The target was a GNAT-family acetyltransferase from Longibaculum muris. Its modelled binding site for a nanobody (VHH) spanned several strands and the neighbouring helices and loops. All structures and outcomes here were computed predictions, untested by experiment.

Target sequence: MLEYIRIQEVDQQLYLFYLQQKEYFFHIEKNESLSFQDVVDDMLPPPGFENHEHYYYKVFENQRMIGYVDCMKGYRYSCIHDDHCLWIGLFLVNESDQRKHYGQQIFLDLLEMISDISLIQLGCLKNTPKGLAFWKHLGFYEIDHTCPPKREIIVLERKKSNDKGTV

Starting nanobody: QVQLVESGGGLVQAGGSLRLSCAASGFTVSYNPMGWYRQAPGKQRELVAAILTSGTTEYADFVKGRFTISRGNAKNTVYLQMNSLSVEDTAVYYCATDLLERRSTFGYVYWGQGTQVTVSS

In silico complex, binder last:
Amino acid sequence: MLEYIRIQEVDQQLYLFYLQQKEYFFHIEKNESLSFQDVVDDMLPPPGFENHEHYYYKVFENQRMIGYVDCMKGYRYSCIHDDHCLWIGLFLVNESDQRKHYGQQIFLDLLEMISDISLIQLGCLKNTPKGLAFWKHLGFYEIDHTCPPKREIIVLERKKSNDKGTV
Amino acid sequence: QVQLVESGGGLVQAGGSLRLSCAASGFTVSYNPMGWYRQAPGKQRELVAAILTSGTTEYADFVKGRFTISRGNAKNTVYLQMNSLSVEDTAVYYCATDLLERRSTFGYVYWGQGTQVTVSS
């Protein structure tokens, strides 16, 4: 099935994986020259949340890297310490491997691998209708719309336990 | 560039009131979440109040009912009205915002420099 390797540092494999996600980083995030330092910076916790538990997972199928997840336990939107909330900072499925249900499987596996959480949250760029549809299909709902400089973000939330188990 | 500047702290007697202000630049307060935190000597920084872009508010259990967070959109400022202060409220108070501007992972939490609140018995 899928294999998960937890990492603590950026390496060349992760950097090359980032570079393969051209639609996401070049066209959606508008980052035309993604550097190794940019990937390192993505791993840095927000100021004031350095002591929270971070999960950085490479995702493999048959020894081929097909995904990467970056999430933090203890952060709830906005600037709130909540030890039972998981914030998903980055959720990548390799672009050539999309439409194989990897995204749903990875999310379900995260819910099993990370203990003692009751709420999951993330931010999704408004101009990514496929991304929004994906998360809403998994049971996420909108809790805020925010406009930092240069971006428009829909903040999404889901309880870990669904009353009907619709995942 | 993003900047947060707190003001309005000072010395006040127990039972008194203070109004803290946080002037923001580099982003629009009405379109982004804002929060107040505090830190007493030797303690970790802790949430006091938060307000989402929608206007939804959250308060820490210890301050609920005594403090009110609000926005002054015309001045790009967020406020914390603090009533019925006690000596346990003595701390440096910081405003913060989570601007979800970092590329693909997390927002970036911006902190002000803080304003001292001292409550005397």

Residues were numbered sequentially along each chain, not by an antibody scheme. Each round applied one or more swaps to the best design so far.

## Round 1: CDR1

The predicted effect of Asn32→Ile on binding was negative. Asparagine had hydrogen-bonded to target Thr146 and the Cys147 backbone, whereas isoleucine only rested against Cys147 and Pro148, apparently a poor exchange.

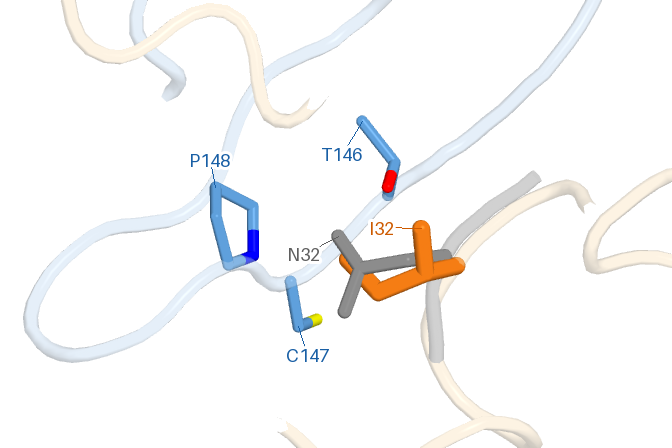
Asn32→Ile, with the old side chain gray, the new one orange, and target Thr146, Cys147 and Pro148 blue. Only one of the repeated predictions is pictured each time, with dashes for its possible hydrogen bonds; the text goes by what most predictions agree on, which may be fewer bonds.

## Round 2: CDR2 and CDR3

According to the model, Leu52→Asp + Leu99→Val likely diminished binding greatly. Leu52 had touched target Tyr77 and Asp144, and Leu99 target Pro148, but the variant could not be placed reliably. Repulsion from Asp144 was a plausible cause, although neither swap was isolated.

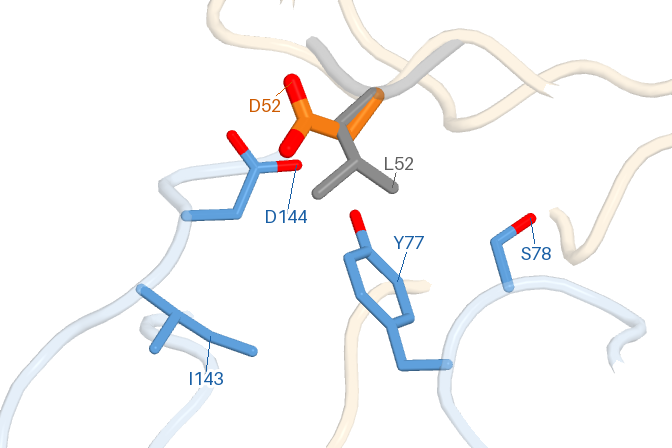
Leu52→Asp, laid onto the earlier pose, near target Tyr77 and Asp144.

## Round 3: CDR2

Edited by Leu52→His, the nanobody was expected to bind about as strongly. Histidine preserved the packing against target Tyr77 and Asp144, suggesting that a polar ring could substitute here. Leucine was retained.

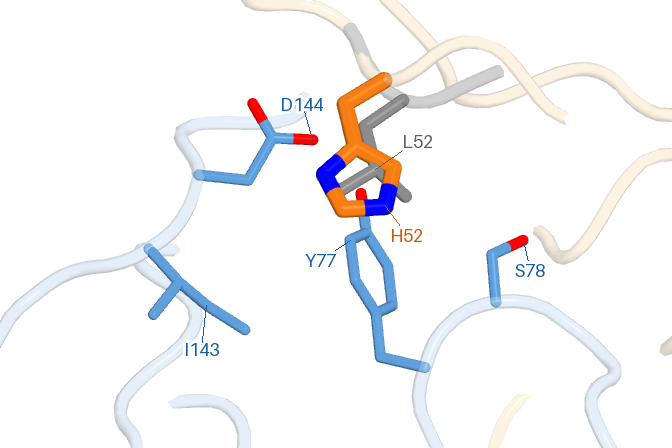
Leu52→His beside target Tyr77 and Asp144.

## Round 4: CDR3

Under Thr97→Met + Phe106→Glu, the modelled interaction was strongly disfavoured. Phe106 had occupied a pocket including target Pro46, Asp70, Cys71, Met72 and Trp87. Glutamate found no stable partner, the pose moved, and Met97 met target Pro149, whereas threonine had grazed Cys79. A carboxylate probably suited this largely nonpolar, partly acidic pocket poorly, though methionine may have contributed.

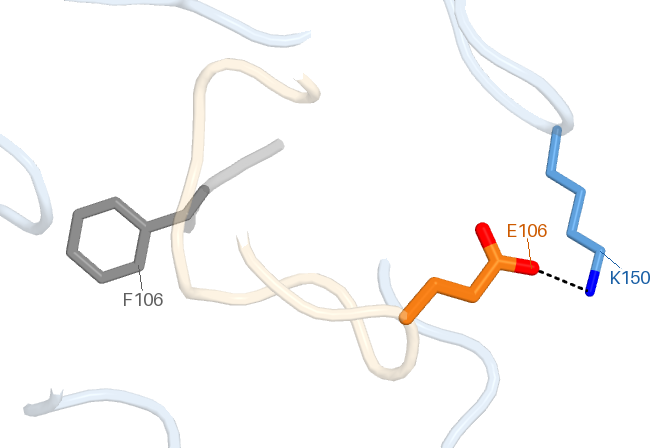
Phe106→Glu with target Lys150, the old binder laid onto the new pose.

## Round 5: CDR3

The prediction for Arg102→Ile + Arg103→Lys was unfavourable. Lys103 turned glancing contact into a salt bridge with target Asp38. Ile102, however, lay against target Ile28 and Leu125, without the hydrogen bonds arginine had made to the Asp41 backbone and Arg151. Those losses may have outweighed the new charge pair.

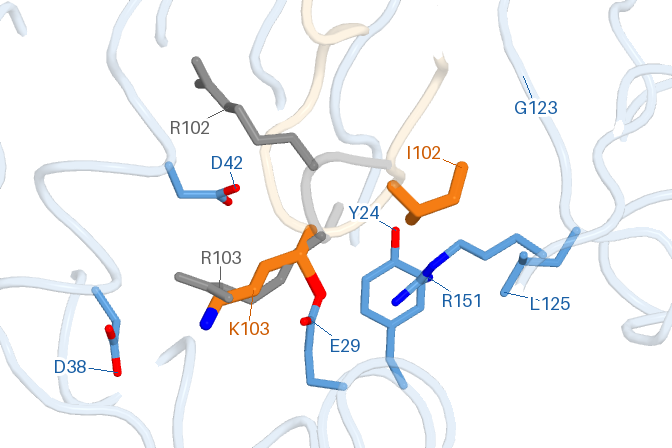
Arg102→Ile + Arg103→Lys among target Glu29, Asp38, Leu125 and Arg151.

## Round 6: CDR2 and CDR3

Thr53→Ala + Arg103→Leu had a positive computed effect on binding, and both swaps were carried forward. Where Arg103 had only brushed the surface, leucine settled against target Phe25, Leu34, Asp38 and Asp42, its backbone bonding to Asp42. Ala53 gave up a side-chain hydrogen bond to target Asp144 but kept the backbone one. The new nonpolar packing was a plausible source of the gain, but the swaps were not separated.

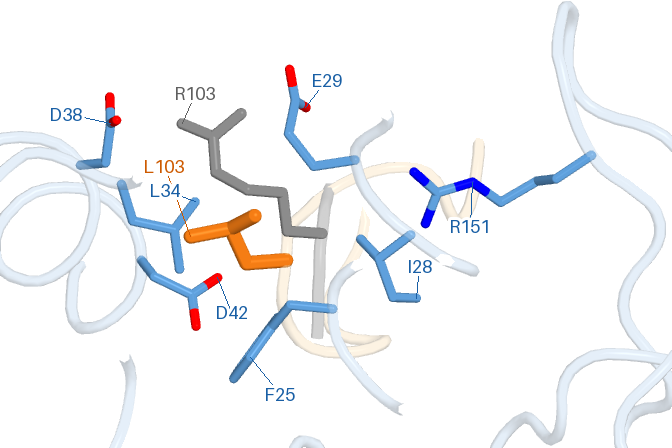
Arg103→Leu among target Phe25, Leu34, Asp38 and Asp42.

## Round 7: CDR3

The model suggested that Phe106→Tyr left binding essentially unchanged. The ring stayed in its pocket and added hydrogen bonds to target Asp70 and the backbones of Cys71 and Met72. These perhaps only repaid the cost of removing the hydroxyl from water. Phenylalanine was retained.

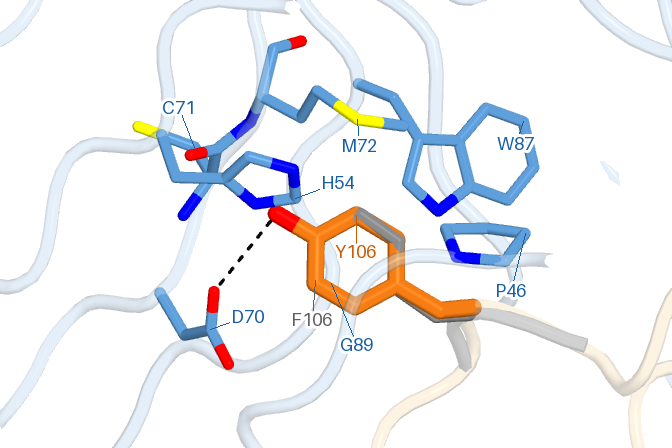
Phe106→Tyr among target Asp70, Cys71, Met72 and Trp87.

## Round 8: CDR1 and CDR3

With Pro33→Leu + Leu100→Phe + Gly107→Pro, the nanobody was predicted to bind more strongly, and all were kept. Leu100 had touched target Trp87 and Ile153; the larger phenylalanine also reached Tyr77 and Thr146. Pro107 met target Tyr75, where glycine had only skimmed Pro46, while Leu33 preserved contact with target Tyr77 and Ser78. Fuller packing and a stiffer loop could both have helped.

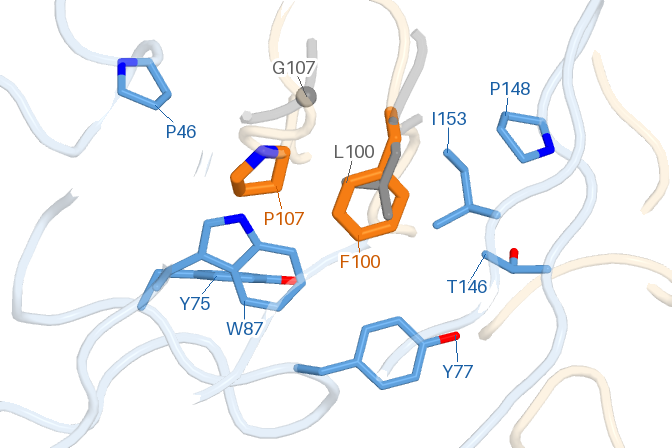
Leu100→Phe + Gly107→Pro near target Tyr75, Tyr77, Trp87 and Ile153.

## Round 9: CDR1 and CDR3

Under Asn32→Trp + Phe100→Ile + Phe106→Asp, predicted binding was heavily disfavoured. Trp32 lost the hydrogen bonds to target Thr146 and Cys147, and Ile100 no longer reached target Tyr77, Trp87 or Thr146. Asp106 surrendered most of the pocket contacts and brought a like charge near target Asp70. Any of these could have contributed.

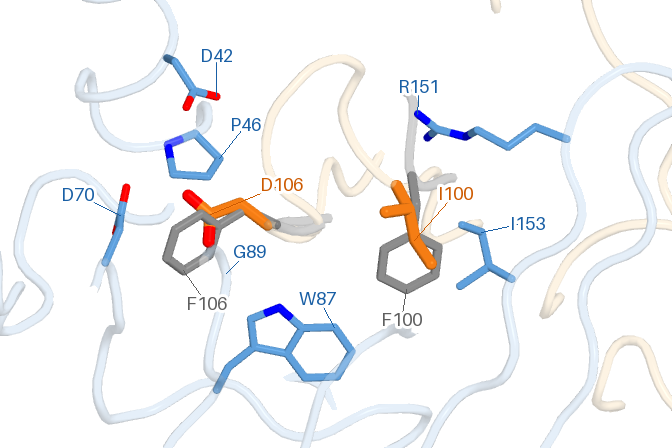
Phe100→Ile + Phe106→Asp near target Asp70, Trp87 and Ile153.

## Round 10: CDR3

The modelled effect of Thr105→Leu on binding was positive, and the swap was adopted. Threonine's side-chain hydrogen bonds to the target backbone at Gly89 and Gly123 disappeared, but leucine kept the main-chain bonds to Trp87 and Gly89 and newly reached Ile28. With the backbone anchored, nonpolar contact seemed worth more than the hydroxyl.

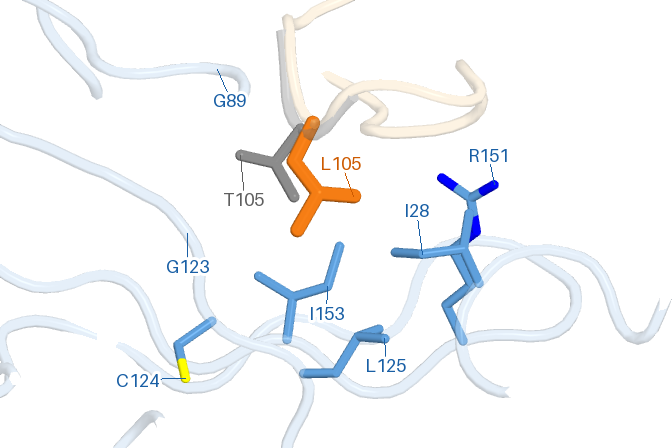
Thr105→Leu among target Ile28, Gly89 and Gly123.

## Round 11: CDR3

By the model's account, Phe106→His likely made little difference to binding. Histidine lost contact with target Pro46 but retained the remaining pocket contacts and hydrogen-bonded to Asp70. As with tyrosine, a flat ring appeared sufficient, and phenylalanine stayed.

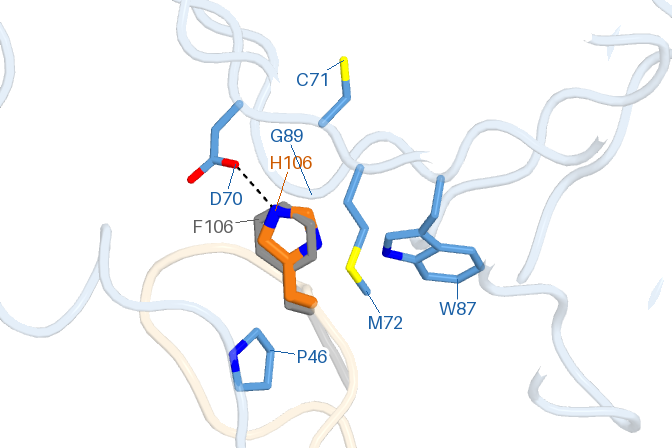
Phe106→His among target Pro46, Asp70, Met72 and Trp87.

## Round 12: CDR1 and CDR2

Edited by Leu33→Asn + Glu58→Ser, the nanobody was expected to bind far less strongly. Asn33 added hydrogen bonds to leucine's target partners, Tyr77 and Ser78, but the short Ser58 lost glutamate's bond to target Ser78. Framework Tyr37 and Leu47 also parted from target Ile80 and Cys79, respectively, suggesting a looser hold on this loop.

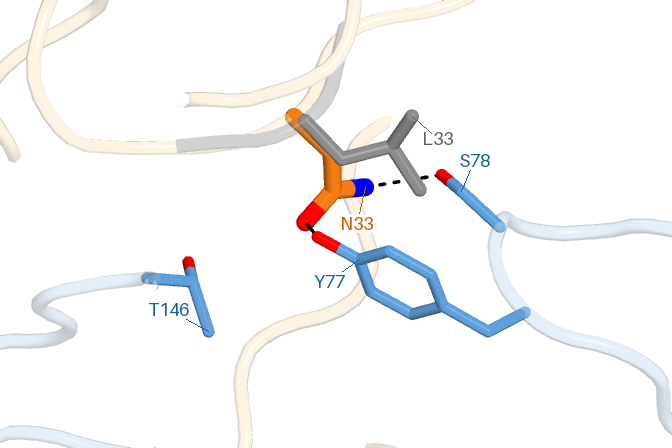
Leu33→Asn beside target Tyr77, Ser78 and Thr146.

## Round 13: CDR3

Under Leu105→Arg + Phe106→Tyr, the computed interaction was disfavoured. Arg105 gained a hydrogen bond to target Tyr24, but lost Ile28 and approached the positively charged Arg151. Tyr106 repeated its bonds from round 7, where it had been neutral in an earlier design, making arginine the likelier cause.

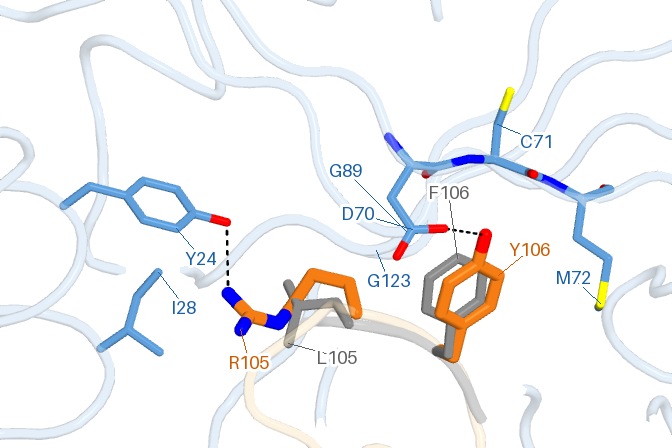
Leu105→Arg + Phe106→Tyr near target Tyr24, Ile28 and Asp70.

## Round 14: CDR1

Asn32→Asp was predicted to be unfavourable for binding. The hydrogen bonds to target Thr146 and Cys147 persisted, so the residue's own contacts did not explain the result. The added charge may have unsettled its surroundings, since binder Phe27 and Leu99 lost contact with target Pro149 and Pro148, respectively.

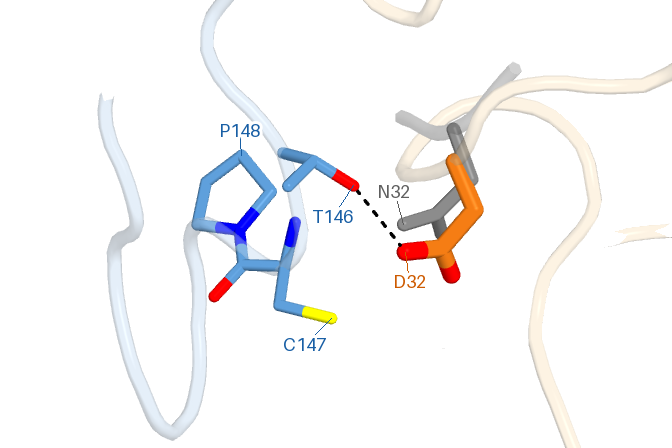
Asn32→Asp beside target Thr146, Cys147 and Pro148.

## Round 15: CDR1

Alone, Leu33→Asn had a negative predicted effect on binding. Asparagine again added hydrogen bonds to target Tyr77 and Ser78, yet framework contacts with Cys79 and Ile80 were lost, as was binder Glu58's bond to Ser78. Leucine apparently supported its neighbours better. The steeper decline in round 12 implied that Glu58→Ser had done further harm.

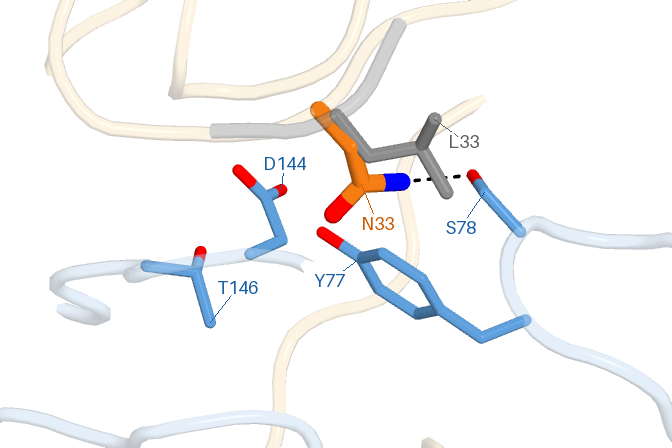
Leu33→Asn with target Tyr77, Ser78, Asp144 and Thr146.

## Round 16: CDR1 and CDR3

The model indicated that Asn32→Tyr + Leu105→Asn likely diminished binding. Tyr32 exchanged hydrogen bonds for packing against target Thr146 and Pro148. Asn105 bonded to target Arg151 and the Gly123 backbone but no longer reached Ile28. Both swaps ran against earlier preferences, though their shares remained unresolved.

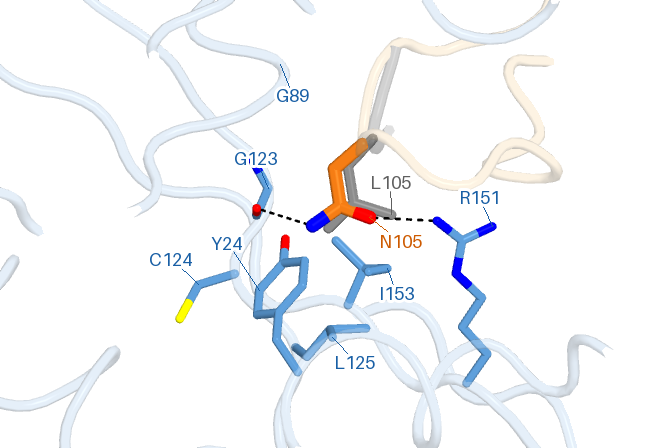
Leu105→Asn among target Gly89, Gly123 and Arg151.

## The resulting design

The best design overall emerged in round 10 and carried Pro33→Leu + Thr53→Ala + Leu100→Phe + Arg103→Leu + Thr105→Leu + Gly107→Pro. It was predicted to bind far better than the starting nanobody, through a confidently modelled interface.

Final nanobody: QVQLVESGGGLVQAGGSLRLSCAASGFTVSYNLMGWYRQAPGKQRELVAAILASGTTEYADFVKGRFTISRGNAKNTVYLQMNSLSVEDTAVYYCATDLFERLSLFPYVYWGQGTQVTVSS

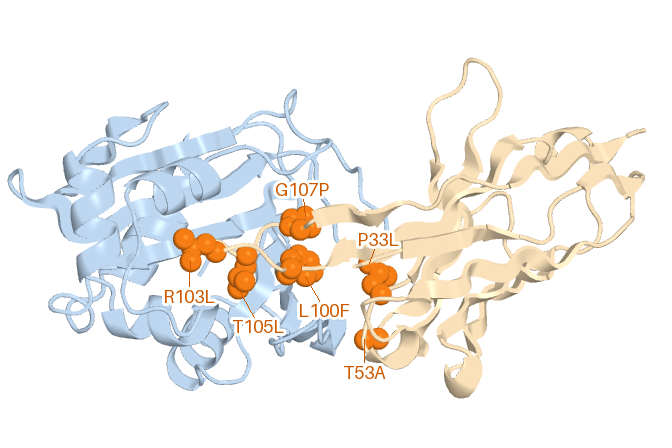
The final complex, with the target pale blue, the binder pale orange and the altered side chains as orange spheres.

The predictions favoured an interface centred on nonpolar CDR3 side chains. Position 106 suited a ring (Phe, Tyr or His) beside target Met72 and Trp87, and position 105 a leucine reaching target Ile28 from a hydrogen-bonded backbone. Phe100, Leu103 and Pro107 added packing, although each arrived alongside other swaps. Around this core, the favoured binder kept a neutral amide at 32, a nonpolar residue at 33, leucine or histidine at 52, and the hydrogen-bonding Glu58 and Arg102.

The predictions argued against replacing Asn32 and, on the evidence of combined swaps, against acids facing target Asp70 or Asp144 and an arginine at binder position 105, near target Arg151. They gave no reward for extra hydrogen bonds that came at the expense of nonpolar packing.